The target is a YlxR domain-containing protein from Chloroflexota: MKGASRPDRSTAVTQTAKKKKGPRQKHVPQRTCVACRHTDAKRTLIRLVRDADARVHIDPTGKRNGRGAYLCNDPACWDQALRRHALERALRVSALHPDDLAALEAYARTLPSVTGVK

The starting design is a 94-residue helical minibinder: HLSYEEEVDRFIAEFEELYERFKNGEAKPGDFAALEARFENFMLETGNDELYNELERAMFAAHDKAMENGATAAELYMAFIKVEIEFARKMLAQ

Structure prediction before any mutation:
């Protein structure tokens, strides 16, 4: 019955009035660093989120509501993304609020320099 | 309680109104962000995952095109809104 998915049978009667069922394979975008574009699961990706006021936050738990973008925990990726405006592109904003940019730059300085360069 | 199609029509109307507000200098980036979130969450909650993937690609293309053309901030958000309306209309046509 409920598991019998008639293929779209077309009517929205079961879909418009009901909350969506448990997920099938819902669309889950690949997490890709906006700077280096790797989807390598070996790297930790830090989520940045644009909220409903178009402000950008670092979201370590991944639980904040809003549009997300991802960066490696590598300061080089953060420097590249900020210089190339990759966050603006990914978060659909014309610019980062100046306070948010300053906070992102400060956060990037806290990241471990794994390659040891400077 | 609105039907699926009535919800989509409401989003289109809200985006059309917001488009005019950006055109007239009366809107802020947060106005777009808030409406975008409500609509795209609705899109995903109603099982439109493939359209959502297409929308995401179209939004990247719109951003790149606007930047190449030297768009103002308002023109960028207006371009995004046109893409959202296009996809809302696709939801009605399927």
């Amino acid at each position: 019955m409920k598991g019998a998915s008639r293929p779209d049978r077309s009517t929205a009667v079961t879909q418009t009035a009901k909350k969506k069922k448990g997920p099938r394979q819902k669309h889950v975008p690949q997490r890709t660093c906006v700077a280096c574009r790797h989807t390598d699961a070996k790297r930790t990706l830090i989520r940045l989120v644009r909220d409903a006021d178009a402000r950008v936050h670092i979201d370590p738990t991944g639980k904040r509501n809003g549009r997300g973008a991802y960066l490696c925990n590598d300061p080089a990726c953060w420097d590249q993304a900020l210089r190339r405006h990759a966050l603006e592109r990914a978060l659909r904003v014309s610019a980062l609020h100046p306070d948010d940019l300053a906070a992102l730059e400060a956060y990037a300085r806290t990241l471990p320099s794994v390659t040891g360069v400077k | 309680h609105l039907s699926y199609e009535e919800e989509v029509d409401r989003f289109i109307a809200e985006f059309e109104e917001l488009y005019e507000r950006f055109k007239n200098g009366e809107a802020k980036p947060g106005d777009f962000a808030a409406l975008e979130a409500r609509f795209e969450n609705f899109m995903l909650e109603t099982g439109n995952d493939e359209l959502y993937n297409e929308l995401e690609r179209a939004m990247f293309a719109a951003h790149d095109k606007a930047m190449e053309n030297g768009a103002t901030a308002a023109e960028l958000y207006m371009a995004f809104i046109k893409v959202e309306i296009e996809f809302a209309r696709k939801m009605l046509a399927q």

The binder sits against an arginine-rich surface. Its helix 2 faces target Arg50, Arg67 and Arg92, helix 3 reaches target His27, Arg67, Arg89 and Arg92, and helix 4 lies along target Arg92 to Ser94. All structures and binding effects here are computed predictions, not measurements. Each round tests a mutation against the reference, the best design so far.

Problem: Binder Phe32, in helix 2, only grazes target Arg50 and Arg92. What does F32Q do?

Solution: The modelled interaction gets weaker. Gln32 grazes only Arg50 and the binder shifts. Its His63 gains contacts, but its Ala33 loses packing and its Glu36 loses a salt bridge to Arg50. The ring may help position helix 2.

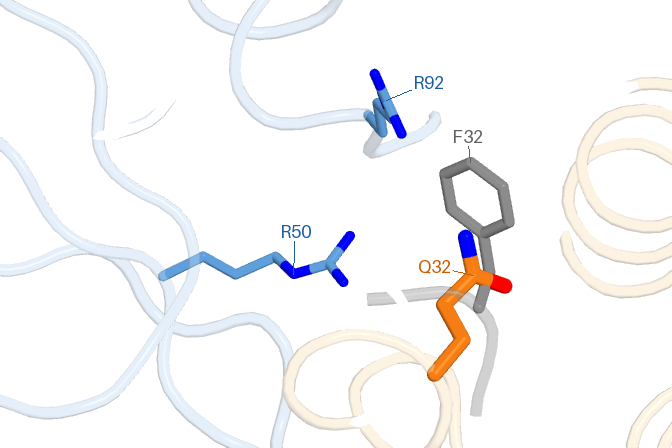
F32Q beside target Arg50 and Arg92, with the old side chain gray, the new one orange and target residues blue. The close-ups each come from a single predicted structure, whose polar contacts are dashed; some don't hold up in repeat predictions, and the text doesn't count them.

Problem: Binder Tyr77, in helix 4, rests against target Val93 and Ser94 and hydrogen-bonds to the serine's backbone and side chain. How does Y77W fare?

Solution: It underperforms badly in silico, and the binder cannot be placed reliably. Tryptophan is bulkier and lacks the hydroxyl, so it probably cannot reproduce those bonds.

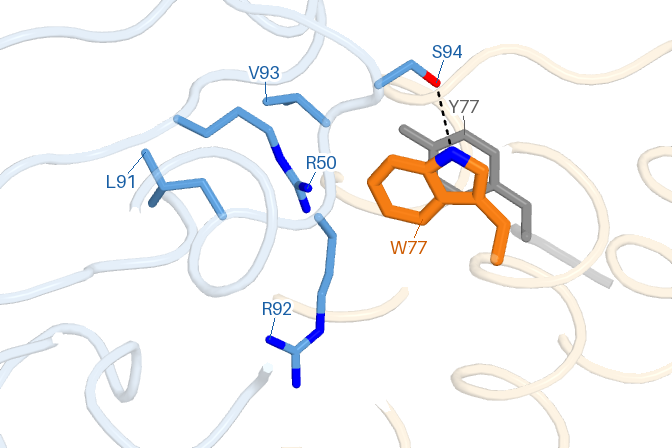
Y77W with target Arg50 and Leu91 through Ser94.

Problem: Binder Ala73, also in helix 4, lightly brushes target Ser94. What follows from A73H?

Solution: The mutation is predicted to be strongly deleterious. No convincing complex forms, perhaps because the ring crowds this edge.

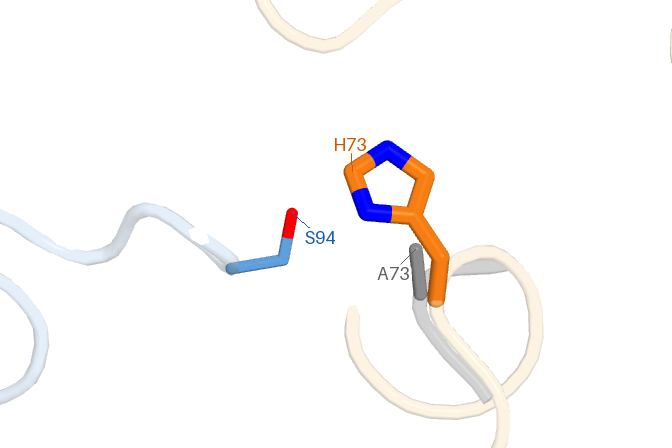
A73H overlaid on the reference pose, near target Ser94.

Problem: How does A73K, a flexible, charged replacement for that alanine beside target Ser94, compare with the reference?

Solution: It underperforms in silico. Lys73 still brushes Ser94, but the pose moves, costing binder Tyr77 its bond to the serine's backbone and binder Ala33 and Glu36 some packing. The longer chain may displace helix 4.

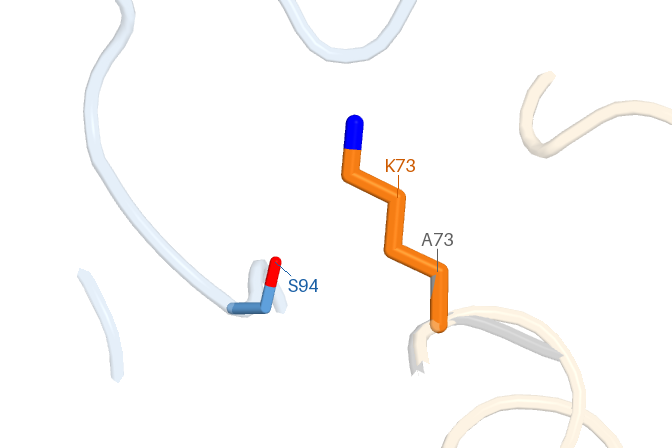
A73K near target Ser94, with the old binder overlaid on the new pose.

Problem: What if A73Y gives the same binder position, at the fringe of target Ser94, a phenol ring?

Solution: The modelled interaction gets much weaker, with no dependable pose. Three different larger residues all lose to alanine, suggesting limited room.

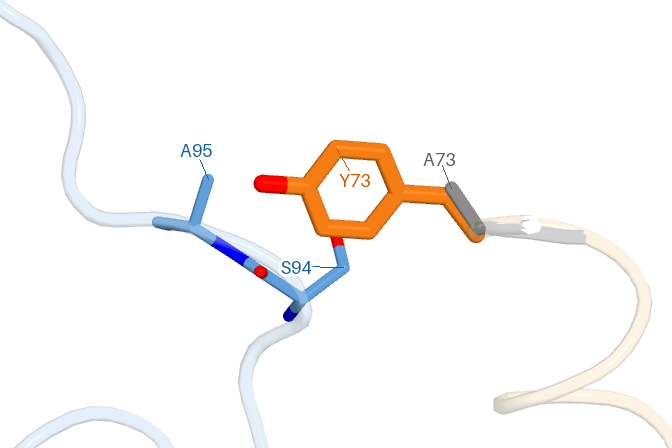
A73Y on the reference pose, with target Ser94 and Ala95.

Problem: F32L keeps a hydrophobic residue where binder Phe32 skims target Arg50 and Arg92. What is the effect?

Solution: It is predicted to be highly deleterious, leaving the binder's placement uncertain. Since glutamine also loses, the ring's shape may matter beyond its hydrophobicity.

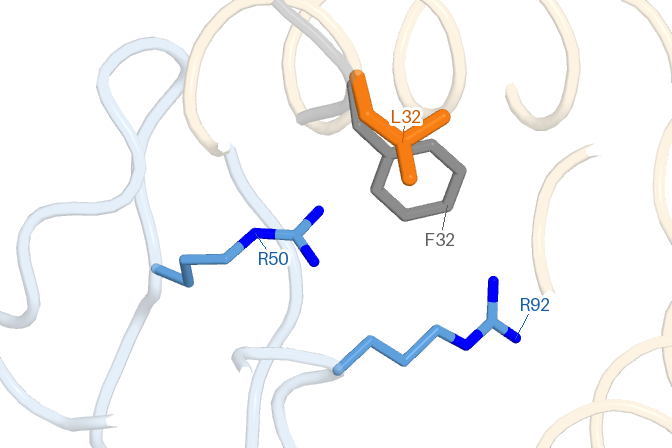
F32L on the reference pose, with target Arg50 and Arg92.

Problem: Binder Met59, in helix 3, lies against target Arg92. What happens with M59I?

Solution: The variant falls far below the reference in silico and finds no reliable docking. Branched isoleucine may lack the reach and flexibility to follow the arginine's side chain.

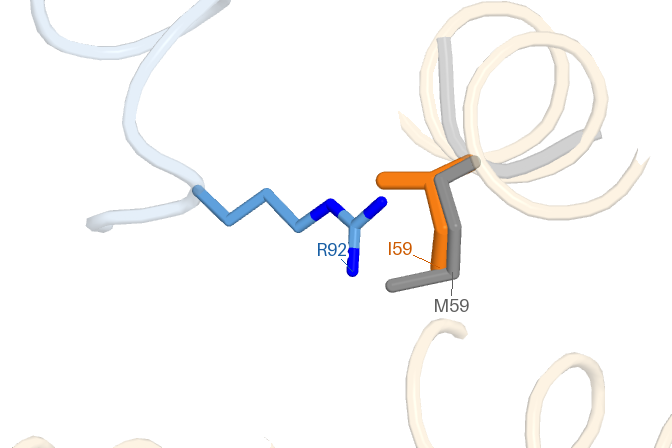
M59I on the reference pose, beside target Arg92.

Problem: Binder Asp49, in helix 3, contacts target His27 and hydrogen-bonds to its backbone. How does D49W fare?

Solution: The modelled interaction gets stronger, and D49W is carried forward. In a shifted pose, Trp49 lies against target Arg24, plausibly because a broad aromatic face suits arginine.

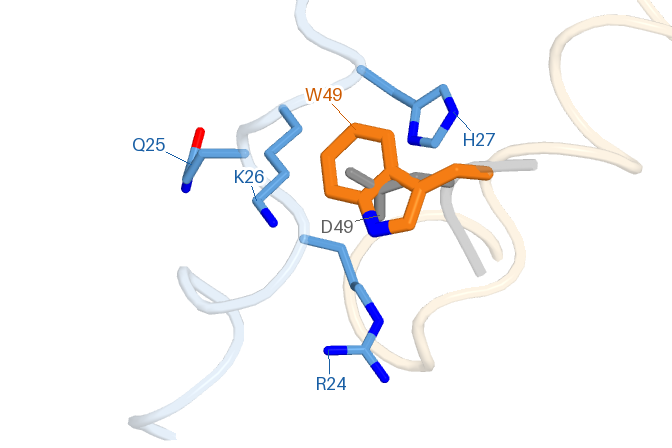
D49W with target Arg24, Gln25, Lys26 and His27.

Problem: Binder Gly30, in helix 2, makes glancing contact with target Ala52, Asp53 and Ala54. What does G30F do?

Solution: It underperforms severely in silico, yielding no trustworthy complex. A phenyl ring probably obstructs the close approach to this target loop.

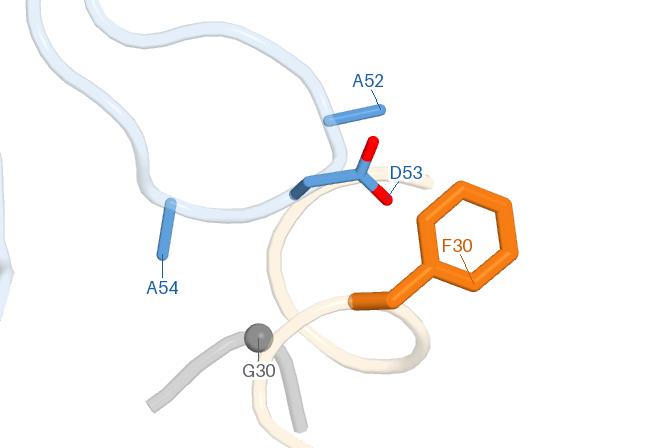
G30F with target Ala52, Asp53 and Ala54.

Problem: Binder Ala33, a turn further along, nestles against target Arg50 and Ala52. What comes of A33T?

Solution: It is predicted to be strongly deleterious. Yet Thr33 still meets Arg50 and hydrogen-bonds to the Ala52 backbone, while binder Glu56 gains a salt bridge to target Arg92. The contacts do not explain the loss.

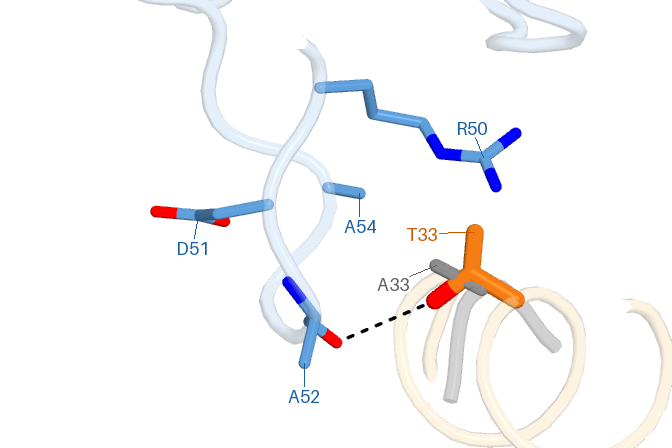
A33T with target Arg50, Asp51, Ala52 and Ala54.

Problem: Binder Ala37, in helix 2, has no consistent target contact. How does A37T compare?

Solution: It outperforms the reference in silico and is kept alongside D49W. Thr37 only grazes target Arg50, but the binder resettles: its Ala33 reaches target Ala54, and its Glu36 loses the salt bridge to target Arg67. The benefit may come from this repositioning.

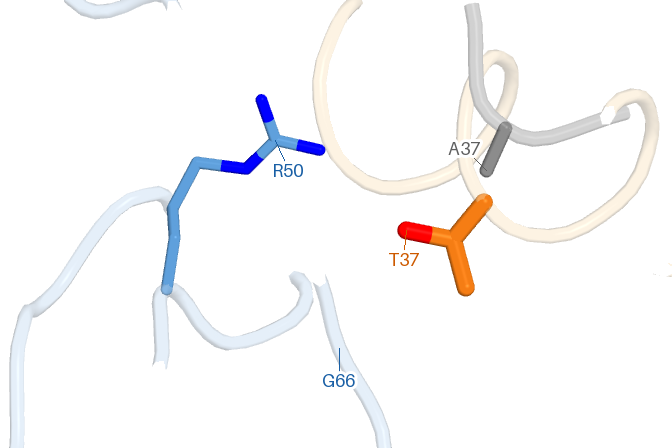
A37T with target Arg50 and Gly66.

Problem: Binder Phe60, in helix 3, covers Arg89 and Ala90 on a target helix. What does F60E change?

Solution: The modelled interaction gets weaker. In an altered pose, Glu60 touches Arg89 and forms a salt bridge with it, but leaves Ala90. Charge pairing apparently cannot replace the ring's packing.

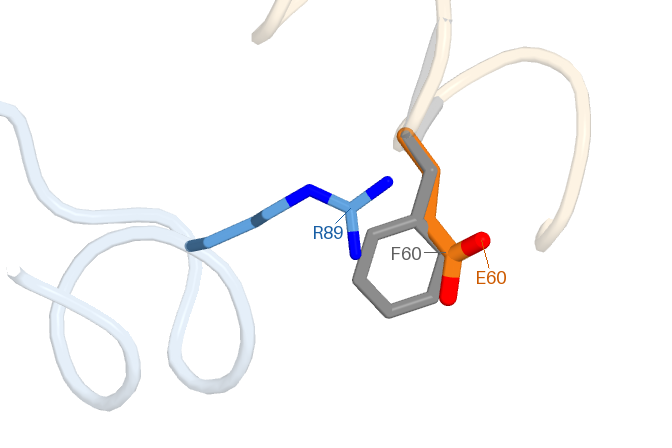
F60E beside target Arg89, with the old binder overlaid on the new pose.

Problem: What if F60W enlarges the binder's ring over target Arg89 and Ala90?

Solution: In silico, it underperforms by a wide margin. Trp60 keeps both contacts, so these alone offer no explanation, though a shift in pose hints at an awkward fit.

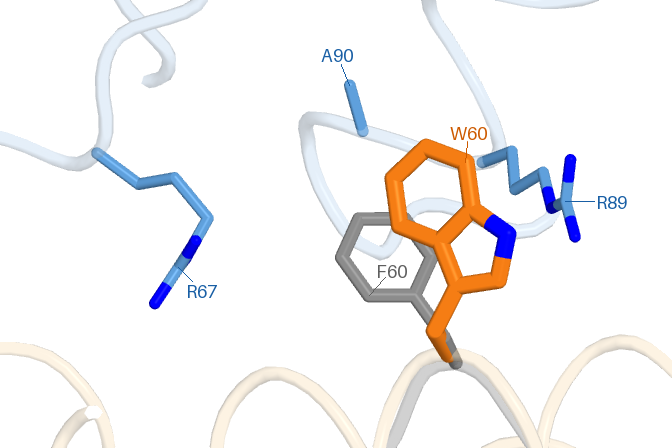
F60W with target Arg67, Arg89 and Ala90.

Problem: Binder Glu36, in helix 2, forms salt bridges with target Arg50 and Arg92 and leans on the latter. What does shortening it with E36D do?

Solution: The mutation is predicted to be beneficial and joins the reference. Asp36 keeps both bridges and now leans on Arg50, which gains hydrogen bonds with binder Thr37 and the backbone of binder Ala33. As the pose adjusts, Ala33 leaves target Ala52 and binder Glu40 loses its bridge to Arg92. The shorter acid seems to seat helix 2 more snugly around Arg50.

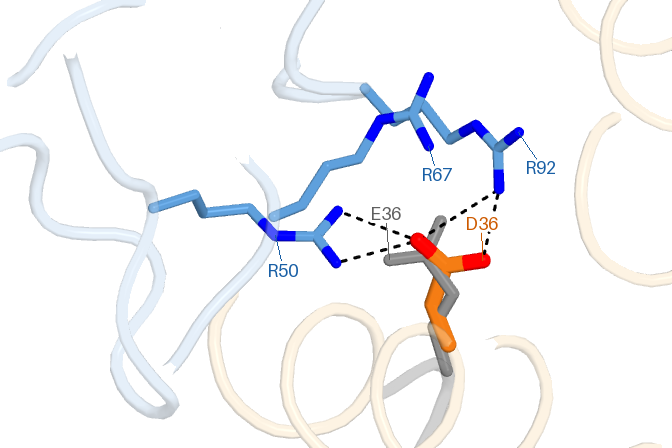
E36D with target Arg50, Arg67 and Arg92.

Problem: F60I swaps the binder's ring on target Arg89 and Ala90 for a branched aliphatic chain. What results?

Solution: It is predicted to be roughly neutral, and Phe60 stays. The pose moves and Ile60 contacts only Arg89, suggesting that a moderately sized hydrophobic residue can manage without Ala90.

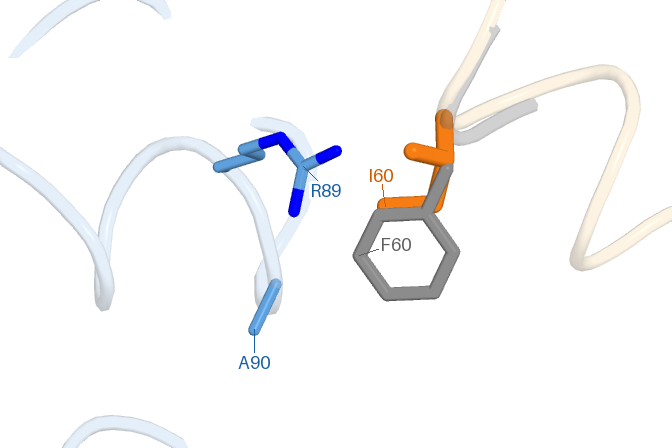
F60I with target Arg89 and Ala90.

Problem: Binder Asp36 rests on target Arg50 and pairs with the charges of Arg50 and Arg92. How does D36M fare?

Solution: The modelled interaction gets far weaker, and no credible pose emerges. Uncharged methionine cannot form either salt bridge, which is the likely cause.

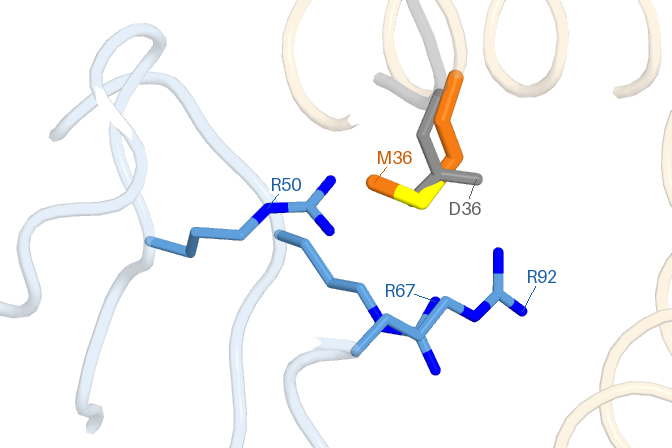
D36M on the reference pose, with target Arg50, Arg67 and Arg92.

The best design overall carries E36D/A37T/D49W and far outperforms the start in silico: HLSYEEEVDRFIAEFEELYERFKNGEAKPGDFAALDTRFENFMLETGNWELYNELERAMFAAHDKAMENGATAAELYMAFIKVEIEFARKMLAQ

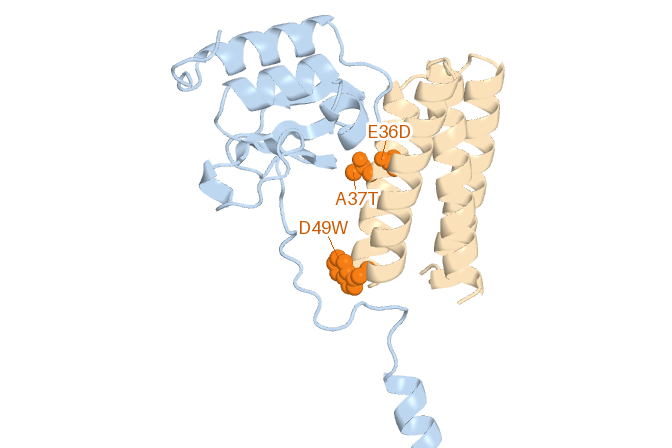
The final complex, with the target pale blue, the binder pale orange and the E36D/A37T/D49W side chains as orange spheres.

The predictions favor a binder that meets this target's arginines with both acids and nonpolar packing. Binder Asp36 pairs with target Arg50 and Arg92, and does better than a longer acid or methionine. Binder Thr37 adds a hydrogen bond to Arg50. Binder Glu40 and Glu56 pair with target Arg67, with Glu56 also reaching Arg92, while binder Asp64 pairs with target Arg89.

Around these charges, the models place binder Met59 and Phe80 against target Arg92, favor phenylalanine or isoleucine at binder position 60 over target Arg89, and prefer binder Tyr77 for hydrogen bonding to target Ser94. Tryptophan is favored at binder position 49, although its contact with target Arg24 is not a steady feature of the final model.

The predictions argue against enlarging binder Gly30, Ala33 or Ala73, replacing Phe32, putting isoleucine at 59, or using tryptophan at 60 or 77. An added salt bridge or hydrogen bond does not by itself improve predicted binding, as F60E and A33T show.